# Mutating a nanobody against a Cys-tRNA deacylase

The surface this nanobody covers is a patchwork of helix, loop and strand, with hydrophobic side chains set among polar and charged ones. It belongs to the target, a Cys-tRNA(Pro)/Cys-tRNA(Cys) deacylase from Clostridiaceae. None of these binders has been made or tested; all structures and outcomes are computed.

Target sequence: MKKVKTNAMRLLEDQNIPYELLSFSLKADAITPEYIAEEIGKEVERIFKTIVTVGTSGNHYVFCLQIIEELDLKKAAKAAGEKSISLIDQRDLLKVAGYEKGGCSPVGMKKLYRTFYDAHALSFDRIIVSAGKRGYQIEVPVEGLLKATEGQTSDLLMETKSIFR

Starting nanobody: QVQLVEYGGGSVQAGGYLRLSCVASGSTSSIFIVGWYRQAPGKERELVASIASSGFTSYADSVKGRFTISRDNAKNTVYLQMNSLKPEDTAVYYCAAASASARYFSYWGQGTQVTVSS

Predicted starting complex, target first:
Amino acid sequence: MKKVKTNAMRLLEDQNIPYELLSFSLKADAITPEYIAEEIGKEVERIFKTIVTVGTSGNHYVFCLQIIEELDLKKAAKAAGEKSISLIDQRDLLKVAGYEKGGCSPVGMKKLYRTFYDAHALSFDRIIVSAGKRGYQIEVPVEGLLKATEGQTSDLLMETKSIFR
Amino acid sequence: QVQLVEYGGGSVQAGGYLRLSCVASGSTSSIFIVGWYRQAPGKERELVASIASSGFTSYADSVKGRFTISRDNAKNTVYLQMNSLKPEDTAVYYCAAASASARYFSYWGQGTQVTVSS
Repeated sequence: MKKVKTNAMRLLEDQNIPYELLSFSLKADAITPEYIAEEIGKEVERIFKTIVTVGTSGNHYVFCLQIIEELDLKKAAKAAGEKSISLIDQRDLLKVAGYEKGGCSPVGMKKLYRTFYDAHALSFDRIIVSAGKRGYQIEVPVEGLLKATEGQTSDLLMETKSIFR
Repeated sequence: QVQLVEYGGGSVQAGGYLRLSCVASGSTSSIFIVGWYRQAPGKERELVASIASSGFTSYADSVKGRFTISRDNAKNTVYLQMNSLKPEDTAVYYCAAASASARYFSYWGQGTQVTVSS
């Protein structure tokens, strides 16, 4: 097995932030959140996706939230101090972040963009994000991840329909 | 600001139960999440259970199925029901709270001792 070392992993190591490298096969017919969770042996609620956005100002912002949830763009705009926020064109992801689709880590991007984690990240001691390469994840202490990205938490989730509590 | 006070600690035989309370006072409307941490002598503090304002709860693997976190918003109180207690649950238990924009839990109680004897 070849040794995998991404910009994200290198940055965490340089800051003495511990992490666990996890992997899953890209050969499945569908790469669902549940498939990823099963393959890496972790709770799906701990797996966070990274969304790169652009505000009305032209500035980029990074949002991290549970892979099973949806980003509320109005809440994202409020957190960033923007009039509105939209997702970047996927064709621009490599240029803006330095990562390919399906391998976008909040750690080790081309620039240090303002980074926001949904507040549910604080429900866990460690969460899972992309290692910066498709098929690879890293499990990182939440405090370490916030340090590495100079990140902050915010209320970011699009509320799903619930009639109960 | 926010003050947190823990209640309900004590000594119990293995297999027993305890219920901890965390009473919040002050500017409590800003609190998004409350967590229970514990620290045994010579060990690092660990997150045991958490409850968010949305109602989402989470548990450490070591306590799943035995501990239940809940809250009573009218009393500004969060509970930790601890069942089937084991000697390894012996620790000082701390209540902690954070706002939705916090980088870490900013408010902490003074802690309450839980001792489980075999």

Numbering runs sequentially along each chain and follows no antibody scheme. At the start, the binder's CDR1 and CDR2 loops mainly cover target Ala119, His120, Leu122, Ser123 and Phe124, while CDR3 reaches the target strand at Thr153 and Ser154. Each round mutates the current lead, the best design so far, and is judged against it.

## Round 1: S58A

Can the S58A variant out-bind the starting design?

Prediction: Yes, it can, by a wide margin. Binder residue 58, in CDR2, rests against target Ser123 and Phe124 as either serine or alanine. Dropping the hydroxyl probably spares a polar group from burial beside the phenyl ring. S58A is carried forward.

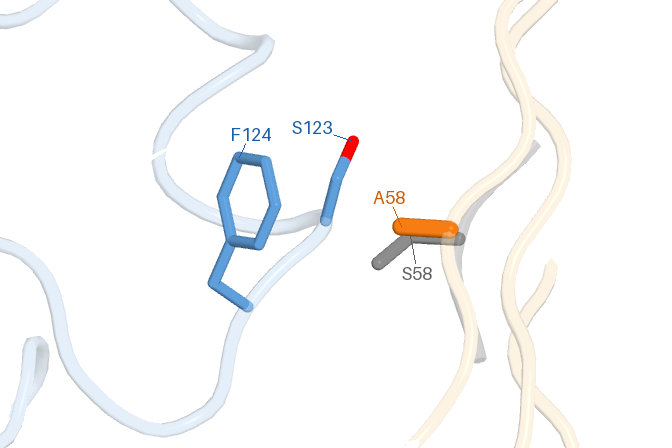
S58A beside target Ser123 and Phe124, with the old side chain gray, the new one orange and target residues blue. Each close-up shows one of several predicted models, with close polar atoms joined by dashes; a bond that most other predictions lack is treated as absent in the text.

## Round 2: A52R and S54G

Is the effect of A52R and S54G on affinity positive, negative, or null?

Prediction: Strongly negative. In the current lead's CDR2, Ala52 grazes target His120 and Ser54 hydrogen-bonds to it. The variant cannot be placed reliably on the target. Arginine may crowd the site, and glycine lacks the bonding hydroxyl, but their effects are not separated.

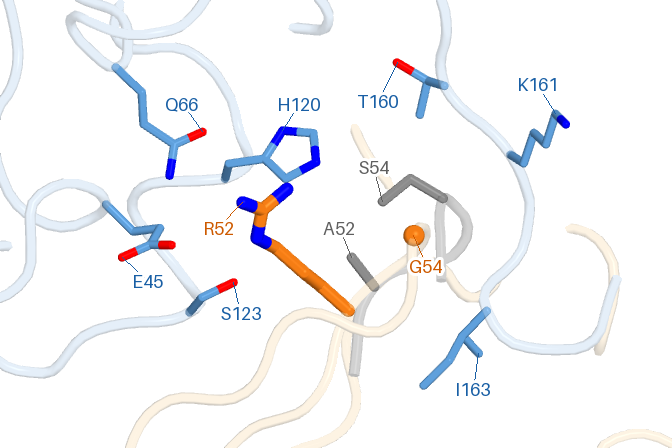
A52R and S54G with nearby target residues, including Glu45, His120 and Ser123.

## Round 3: I33V, A58S and S101G

Is the I33V, A58S, S101G variant an improvement over the current lead?

Prediction: No, it's a large step backward, with no dependable binding arrangement. Valine shortens a CDR1 side chain that lies against target Leu122 and Ser123, and A58S undoes the earlier gain. Glycine may loosen CDR3 where binder Ser101 brushes target Thr153. All three could contribute.

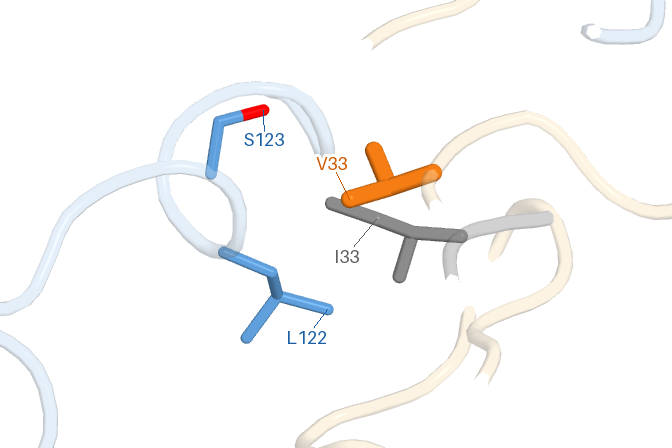
I33V beside target Leu122 and Ser123.

## Round 4: F32S, I33L and F56M

Can the F32S, I33L, F56M variant out-bind the current lead?

Prediction: No, it falls far short, and its placement is uncertain. In the current lead, Phe32 covers target Ala119 and His120, while CDR2's Phe56 spans target Glu45, His120, Ser123 and Phe124. Removing both rings while reshaping binder Ile33 plausibly costs much of the close packing.

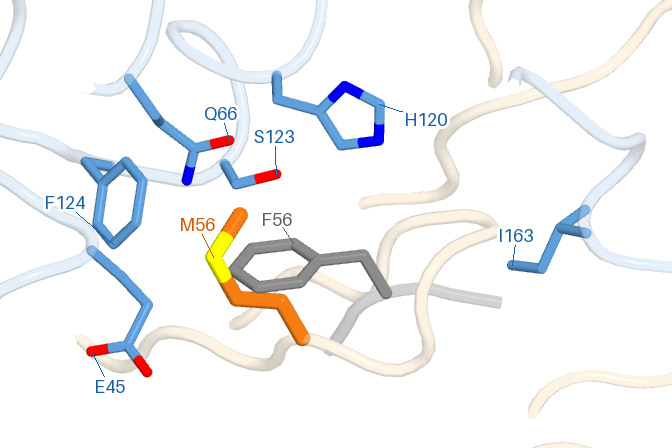
F56M among target residues including Glu45, His120, Ser123 and Phe124.

## Round 5: S53R and S54D

Is the effect of S53R and S54D on affinity positive, negative, or null?

Prediction: Positive. In CDR2, Asp54 keeps the hydrogen bond that serine makes to target His120, and a carboxylate may be the better partner for histidine. Binder residue 53 has no consistent target contact before or after. Neither mutation is tried alone, so the gain belongs to the pair, and both are kept.

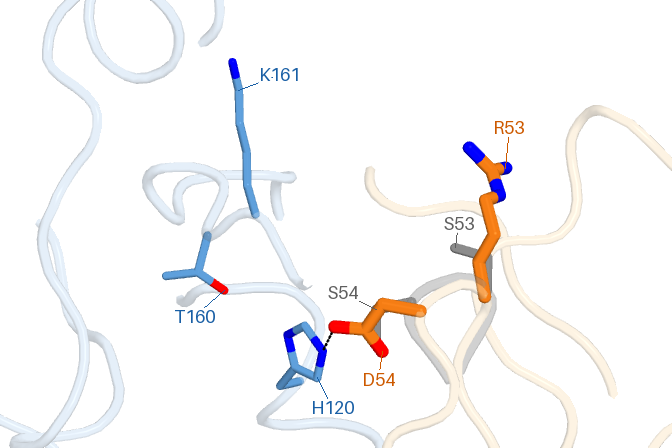
S53R and S54D near target His120, Thr160 and Lys161.

## Round 6: S99E, S101T and F105Y

Is the S99E, S101T, F105Y variant an improvement over the current lead?

Prediction: Yes, an improvement. In CDR3, Tyr105 preserves phenylalanine's packing against target Leu122 and adds a hydrogen bond to that residue's backbone. Binder Glu99 and Thr101 only skim the target, around Thr153. The new bond is a plausible cause, though it is not isolated. All three mutations join the current lead.

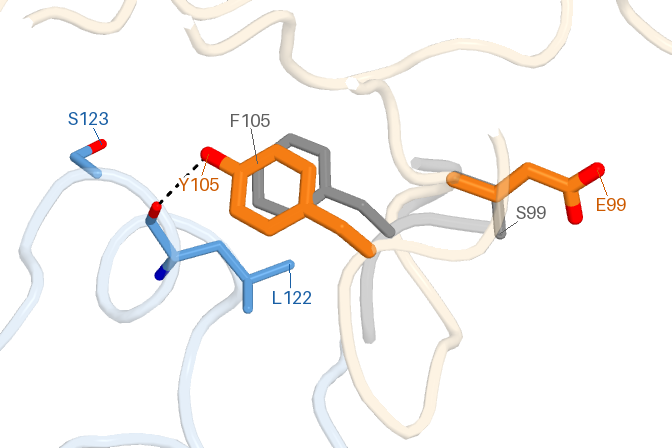
F105Y and S99E with target Leu122 and Ser123.

## Round 7: I33F

Can the I33F variant out-bind the current lead?

Prediction: No, it falls far short. Binder Ile33 fits against target Leu122 and Ser123, whereas phenylalanine leaves no convincing docked structure. Both side chains are hydrophobic, so the likely problem is the ring's size and shape.

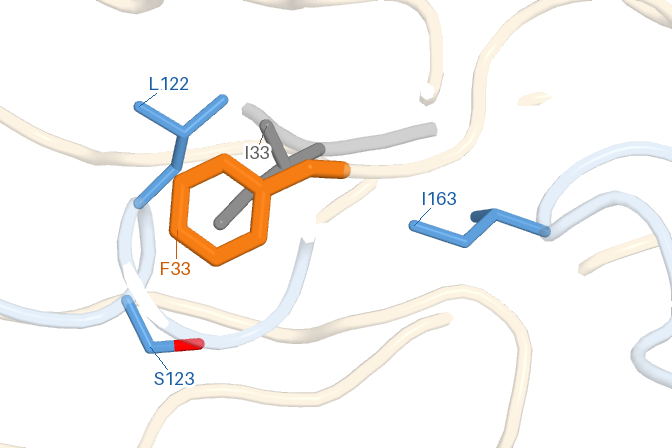
I33F with target Leu122, Ser123 and Ile163.

## Round 8: A100F and R103E

Is the effect of A100F and R103E on affinity positive, negative, or null?

Prediction: Strongly negative. In the current lead's CDR3, the Ala100 backbone hydrogen-bonds to target Thr153 and Ser154, and Arg103 bonds to the backbone of target Gly151. The variant has no reliable placement. Phenylalanine may crowd the strand, and glutamate cannot replace arginine as a hydrogen-bond donor.

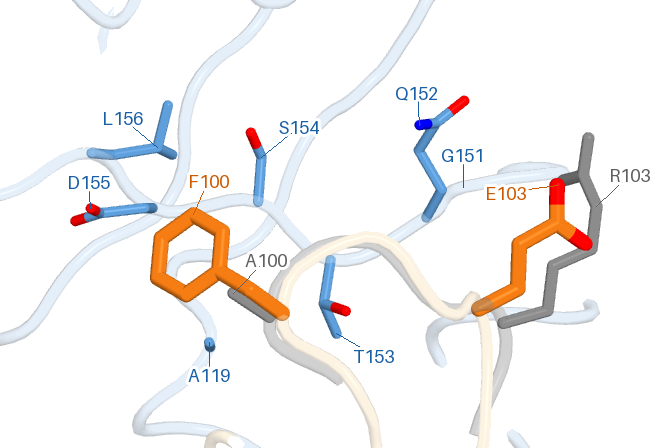
A100F and R103E overlaid on the current lead's pose, near target Gly151, Thr153 and Ser154.

## Round 9: Y104H and Y105L

Is the Y104H, Y105L variant an improvement over the current lead?

Prediction: No, it's a major step backward. Binder Tyr104 lies against target Leu122 and Glu143, and binder Tyr105 both packs against and hydrogen-bonds to the same leucine. Neither replacement holds a lasting target contact, suggesting that these smaller CDR3 side chains lack the necessary reach.

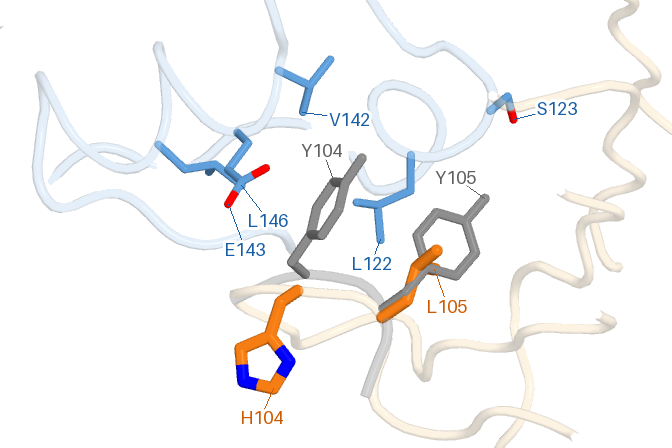
Y104H and Y105L with target Leu122, Ser123, Val142, Glu143 and Leu146.

## Round 10: I33L and Y59D

Can the I33L, Y59D variant out-bind the current lead?

Prediction: No, it falls short. Binder Leu33 still meets target Leu122 and Ser123. In CDR2, however, the hydrogen bond from the Tyr59 backbone to target Arg46 fades to a glancing contact with aspartate. That loss may explain the result, although leucine could also fit less well.

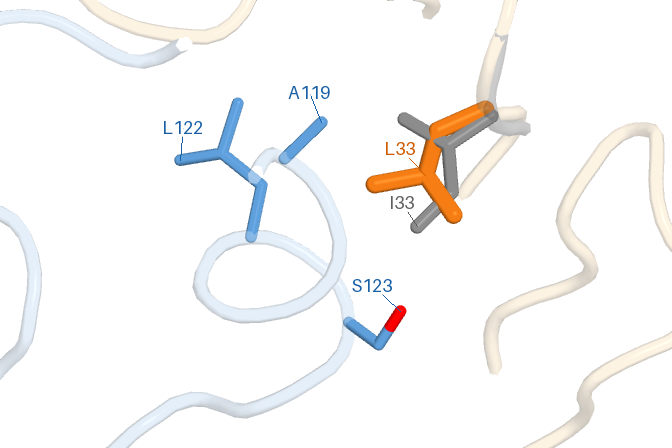
I33L with target Ala119, Leu122 and Ser123.

## Round 11: A58S, E99S and Y104S

Is the effect of A58S, E99S and Y104S on affinity positive, negative, or null?

Prediction: Strongly negative. The nanobody docks differently: its residue 58 leaves target Ser123 and Phe124, while its Ser99 and Ser104 merely brush target Thr32 and Ala30, respectively. Losing the tyrosine's packing on target Leu122 and Glu143 may dislodge it, though the two reversions cloud the cause.

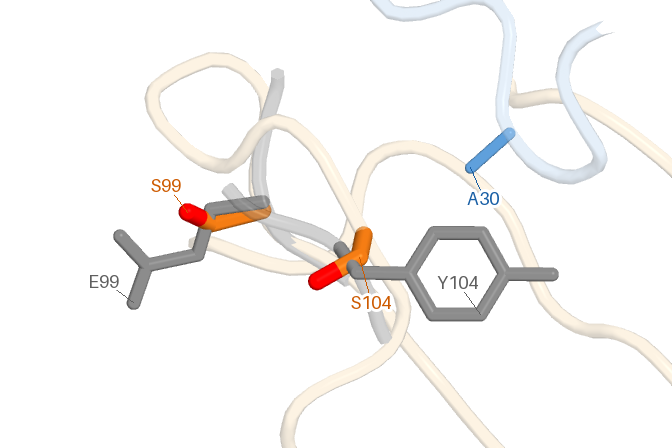
Y104S and E99S near target Ala30, with the current lead overlaid on the variant's pose.

## Round 12: A100N, T101N and A102K

Is the A100N, T101N, A102K variant an improvement over the current lead?

Prediction: No, it's a large step backward. Binder residue 100 trades its backbone bonds to target Thr153 and Ser154 for packing on Ser154 and a bond to the Asp155 backbone. Binder Asn101 now bonds to target Thr153 and Ser154, and Lys102 retains alanine's backbone bonds. Elsewhere, binder Tyr59 loses its bond to target Arg46. These mixed changes do not readily explain so large a drop.

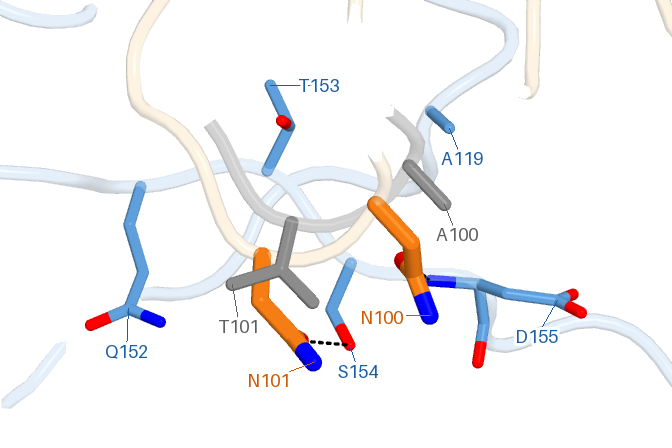
A100N and T101N near target Gln152, Thr153, Ser154 and Asp155.

## Round 13: Y104S

Can the Y104S variant out-bind the current lead?

Prediction: No, it falls far short. Without the ring against target Leu122 and Glu143, the nanobody adopts another pose, its Ser104 just grazing target Ala30. This mutation alone is thus enough to cause the kind of disruption seen in round 11, suggesting that Tyr104 anchors CDR3.

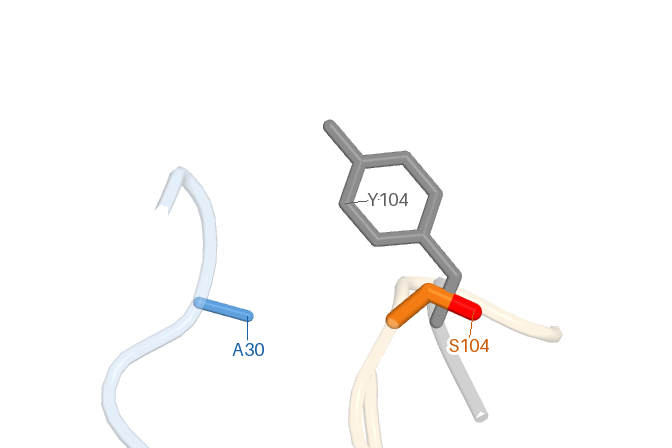
Y104S near target Ala30, with the current lead overlaid on the variant's pose.

## Round 14: A52H

Is the effect of A52H on affinity positive, negative, or null?

Prediction: Strongly negative. Binder His52 presses against target His120, which alanine hardly reaches. However, binder Phe32 exchanges target His120 for Asp155, and binder Ile33 loses target Ser123. The larger CDR2 side chain seems to gain its contact at the expense of CDR1 packing.

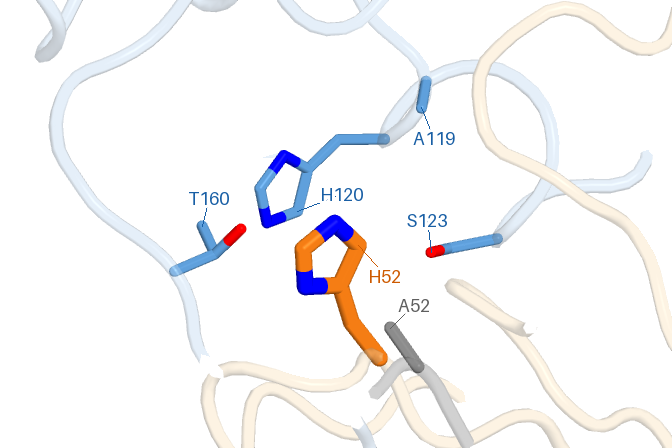
A52H with target Ala119, His120, Ser123 and Thr160.

## Round 15: A100L and Y104R

Is the A100L, Y104R variant an improvement over the current lead?

Prediction: No, it's a major step backward, and no trustworthy pose emerges. Leucine adds bulk where the CDR3 backbone meets target Thr153 and Ser154. Arginine could in principle pair with target Glu143, but it probably replaces tyrosine poorly against target Leu122. Either mutation could be responsible.

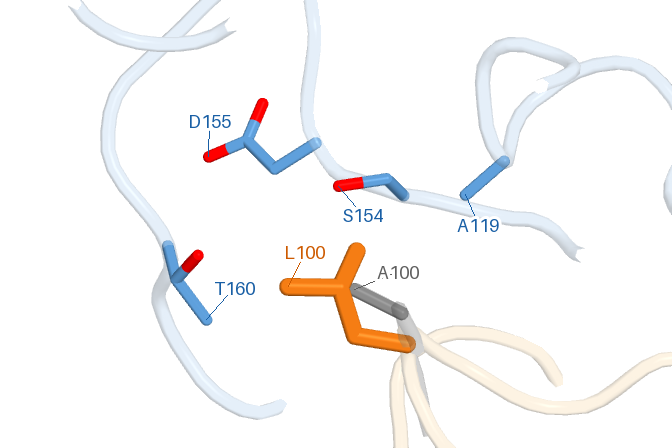
A100L with target Ala119, Ser154, Asp155 and Thr160.

## Round 16: S50I

Can the S50I variant out-bind the current lead?

Prediction: No, it falls far short. In CDR2, Ser50 hydrogen-bonds to the backbone of target Ser123; isoleucine keeps the packing but cannot make that bond. Binder Ala58 also loses target Ser123, and binder Tyr59 its bond to target Arg46, as though the added bulk props the interface open.

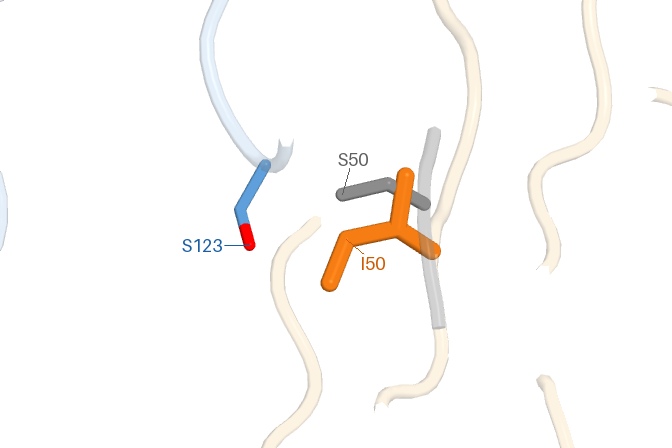
S50I beside target Ser123.

## Round 17: F56Y and Y104S

Is the effect of F56Y and Y104S on affinity positive, negative, or null?

Prediction: Strongly negative. The nanobody shifts, its residue 56 leaving the patch around target Phe124 for Arg134, and its residue 104 leaving target Leu122 and Glu143 to skim Ala30. Because Y104S is already damaging alone, this says little about tyrosine at position 56.

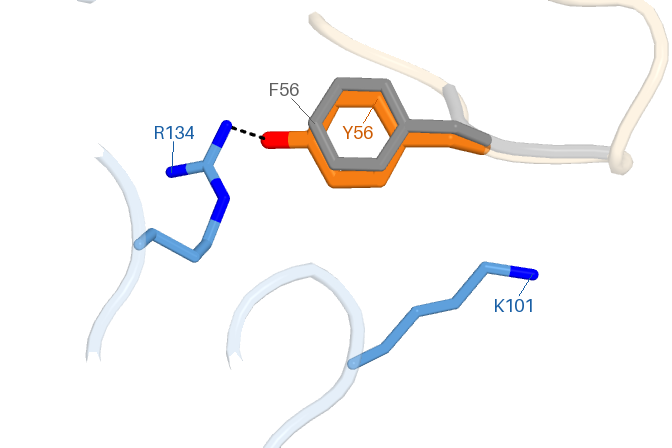
F56Y near target Lys101 and Arg134, with the current lead overlaid on the variant's pose.

## Round 18: Y59R

Is the Y59R variant an improvement over the current lead?

Prediction: No, it's a large step backward. Binder residue 59 loses its backbone hydrogen bond to target Arg46 and makes only faint contact. Charge repulsion may contribute, but the aspartate variant loses this bond too, so tyrosine may help hold the backbone in place.

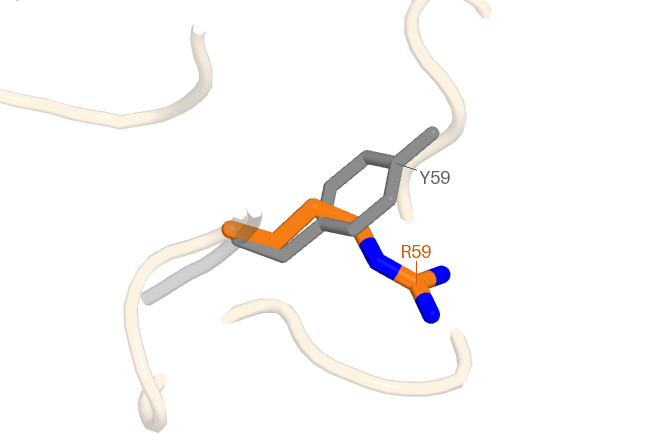
Y59R, with no target residue close enough to be drawn.

## What this target wants from a binder

The best design overall comes from round 6 and carries S53R, S54D, S58A, S99E, S101T and F105Y. It is predicted to bind far better than the start, through a confidently modelled interface.

Final nanobody: QVQLVEYGGGSVQAGGYLRLSCVASGSTSSIFIVGWYRQAPGKERELVASIARDGFTAYADSVKGRFTISRDNAKNTVYLQMNSLKPEDTAVYYCAAAEATARYYSYWGQGTQVTVSS

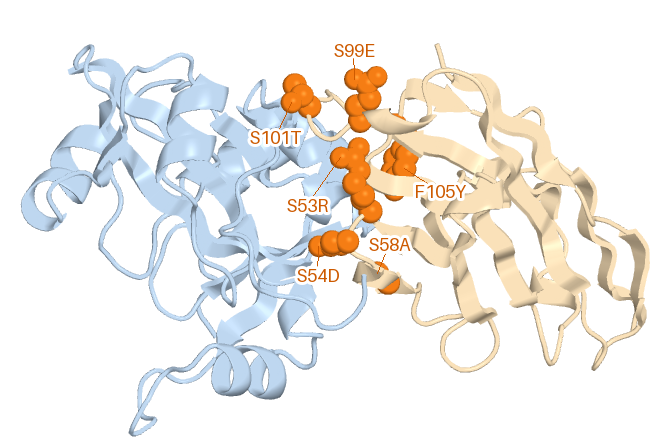
The final complex, with the target pale blue, the binder pale orange and side chains that differ from the start as orange spheres.

The predictions favor close packing around target His120, Leu122, Ser123 and Phe124. On the binder, that means tyrosine at 104, a medium aliphatic side chain at 33 and alanine over serine at 58. Phenylalanines at 32 and 56 and tyrosine at 105 also look valuable, though the evidence comes from combined mutations.

The favored polar contacts join binder Ser50 to the target Ser123 backbone, binder Asp54 to target His120, and the binder Tyr59 backbone to target Arg46. In CDR3, alanines at 100 and 102 present their backbones to the target strand, while Arg103 bonds to the backbone of target Gly151.

The predictions disfavor added bulk at binder positions 33, 50, 52 and probably 100, charged replacements at 59, and loss of Tyr104. A new contact is not enough when it disturbs the packing around it.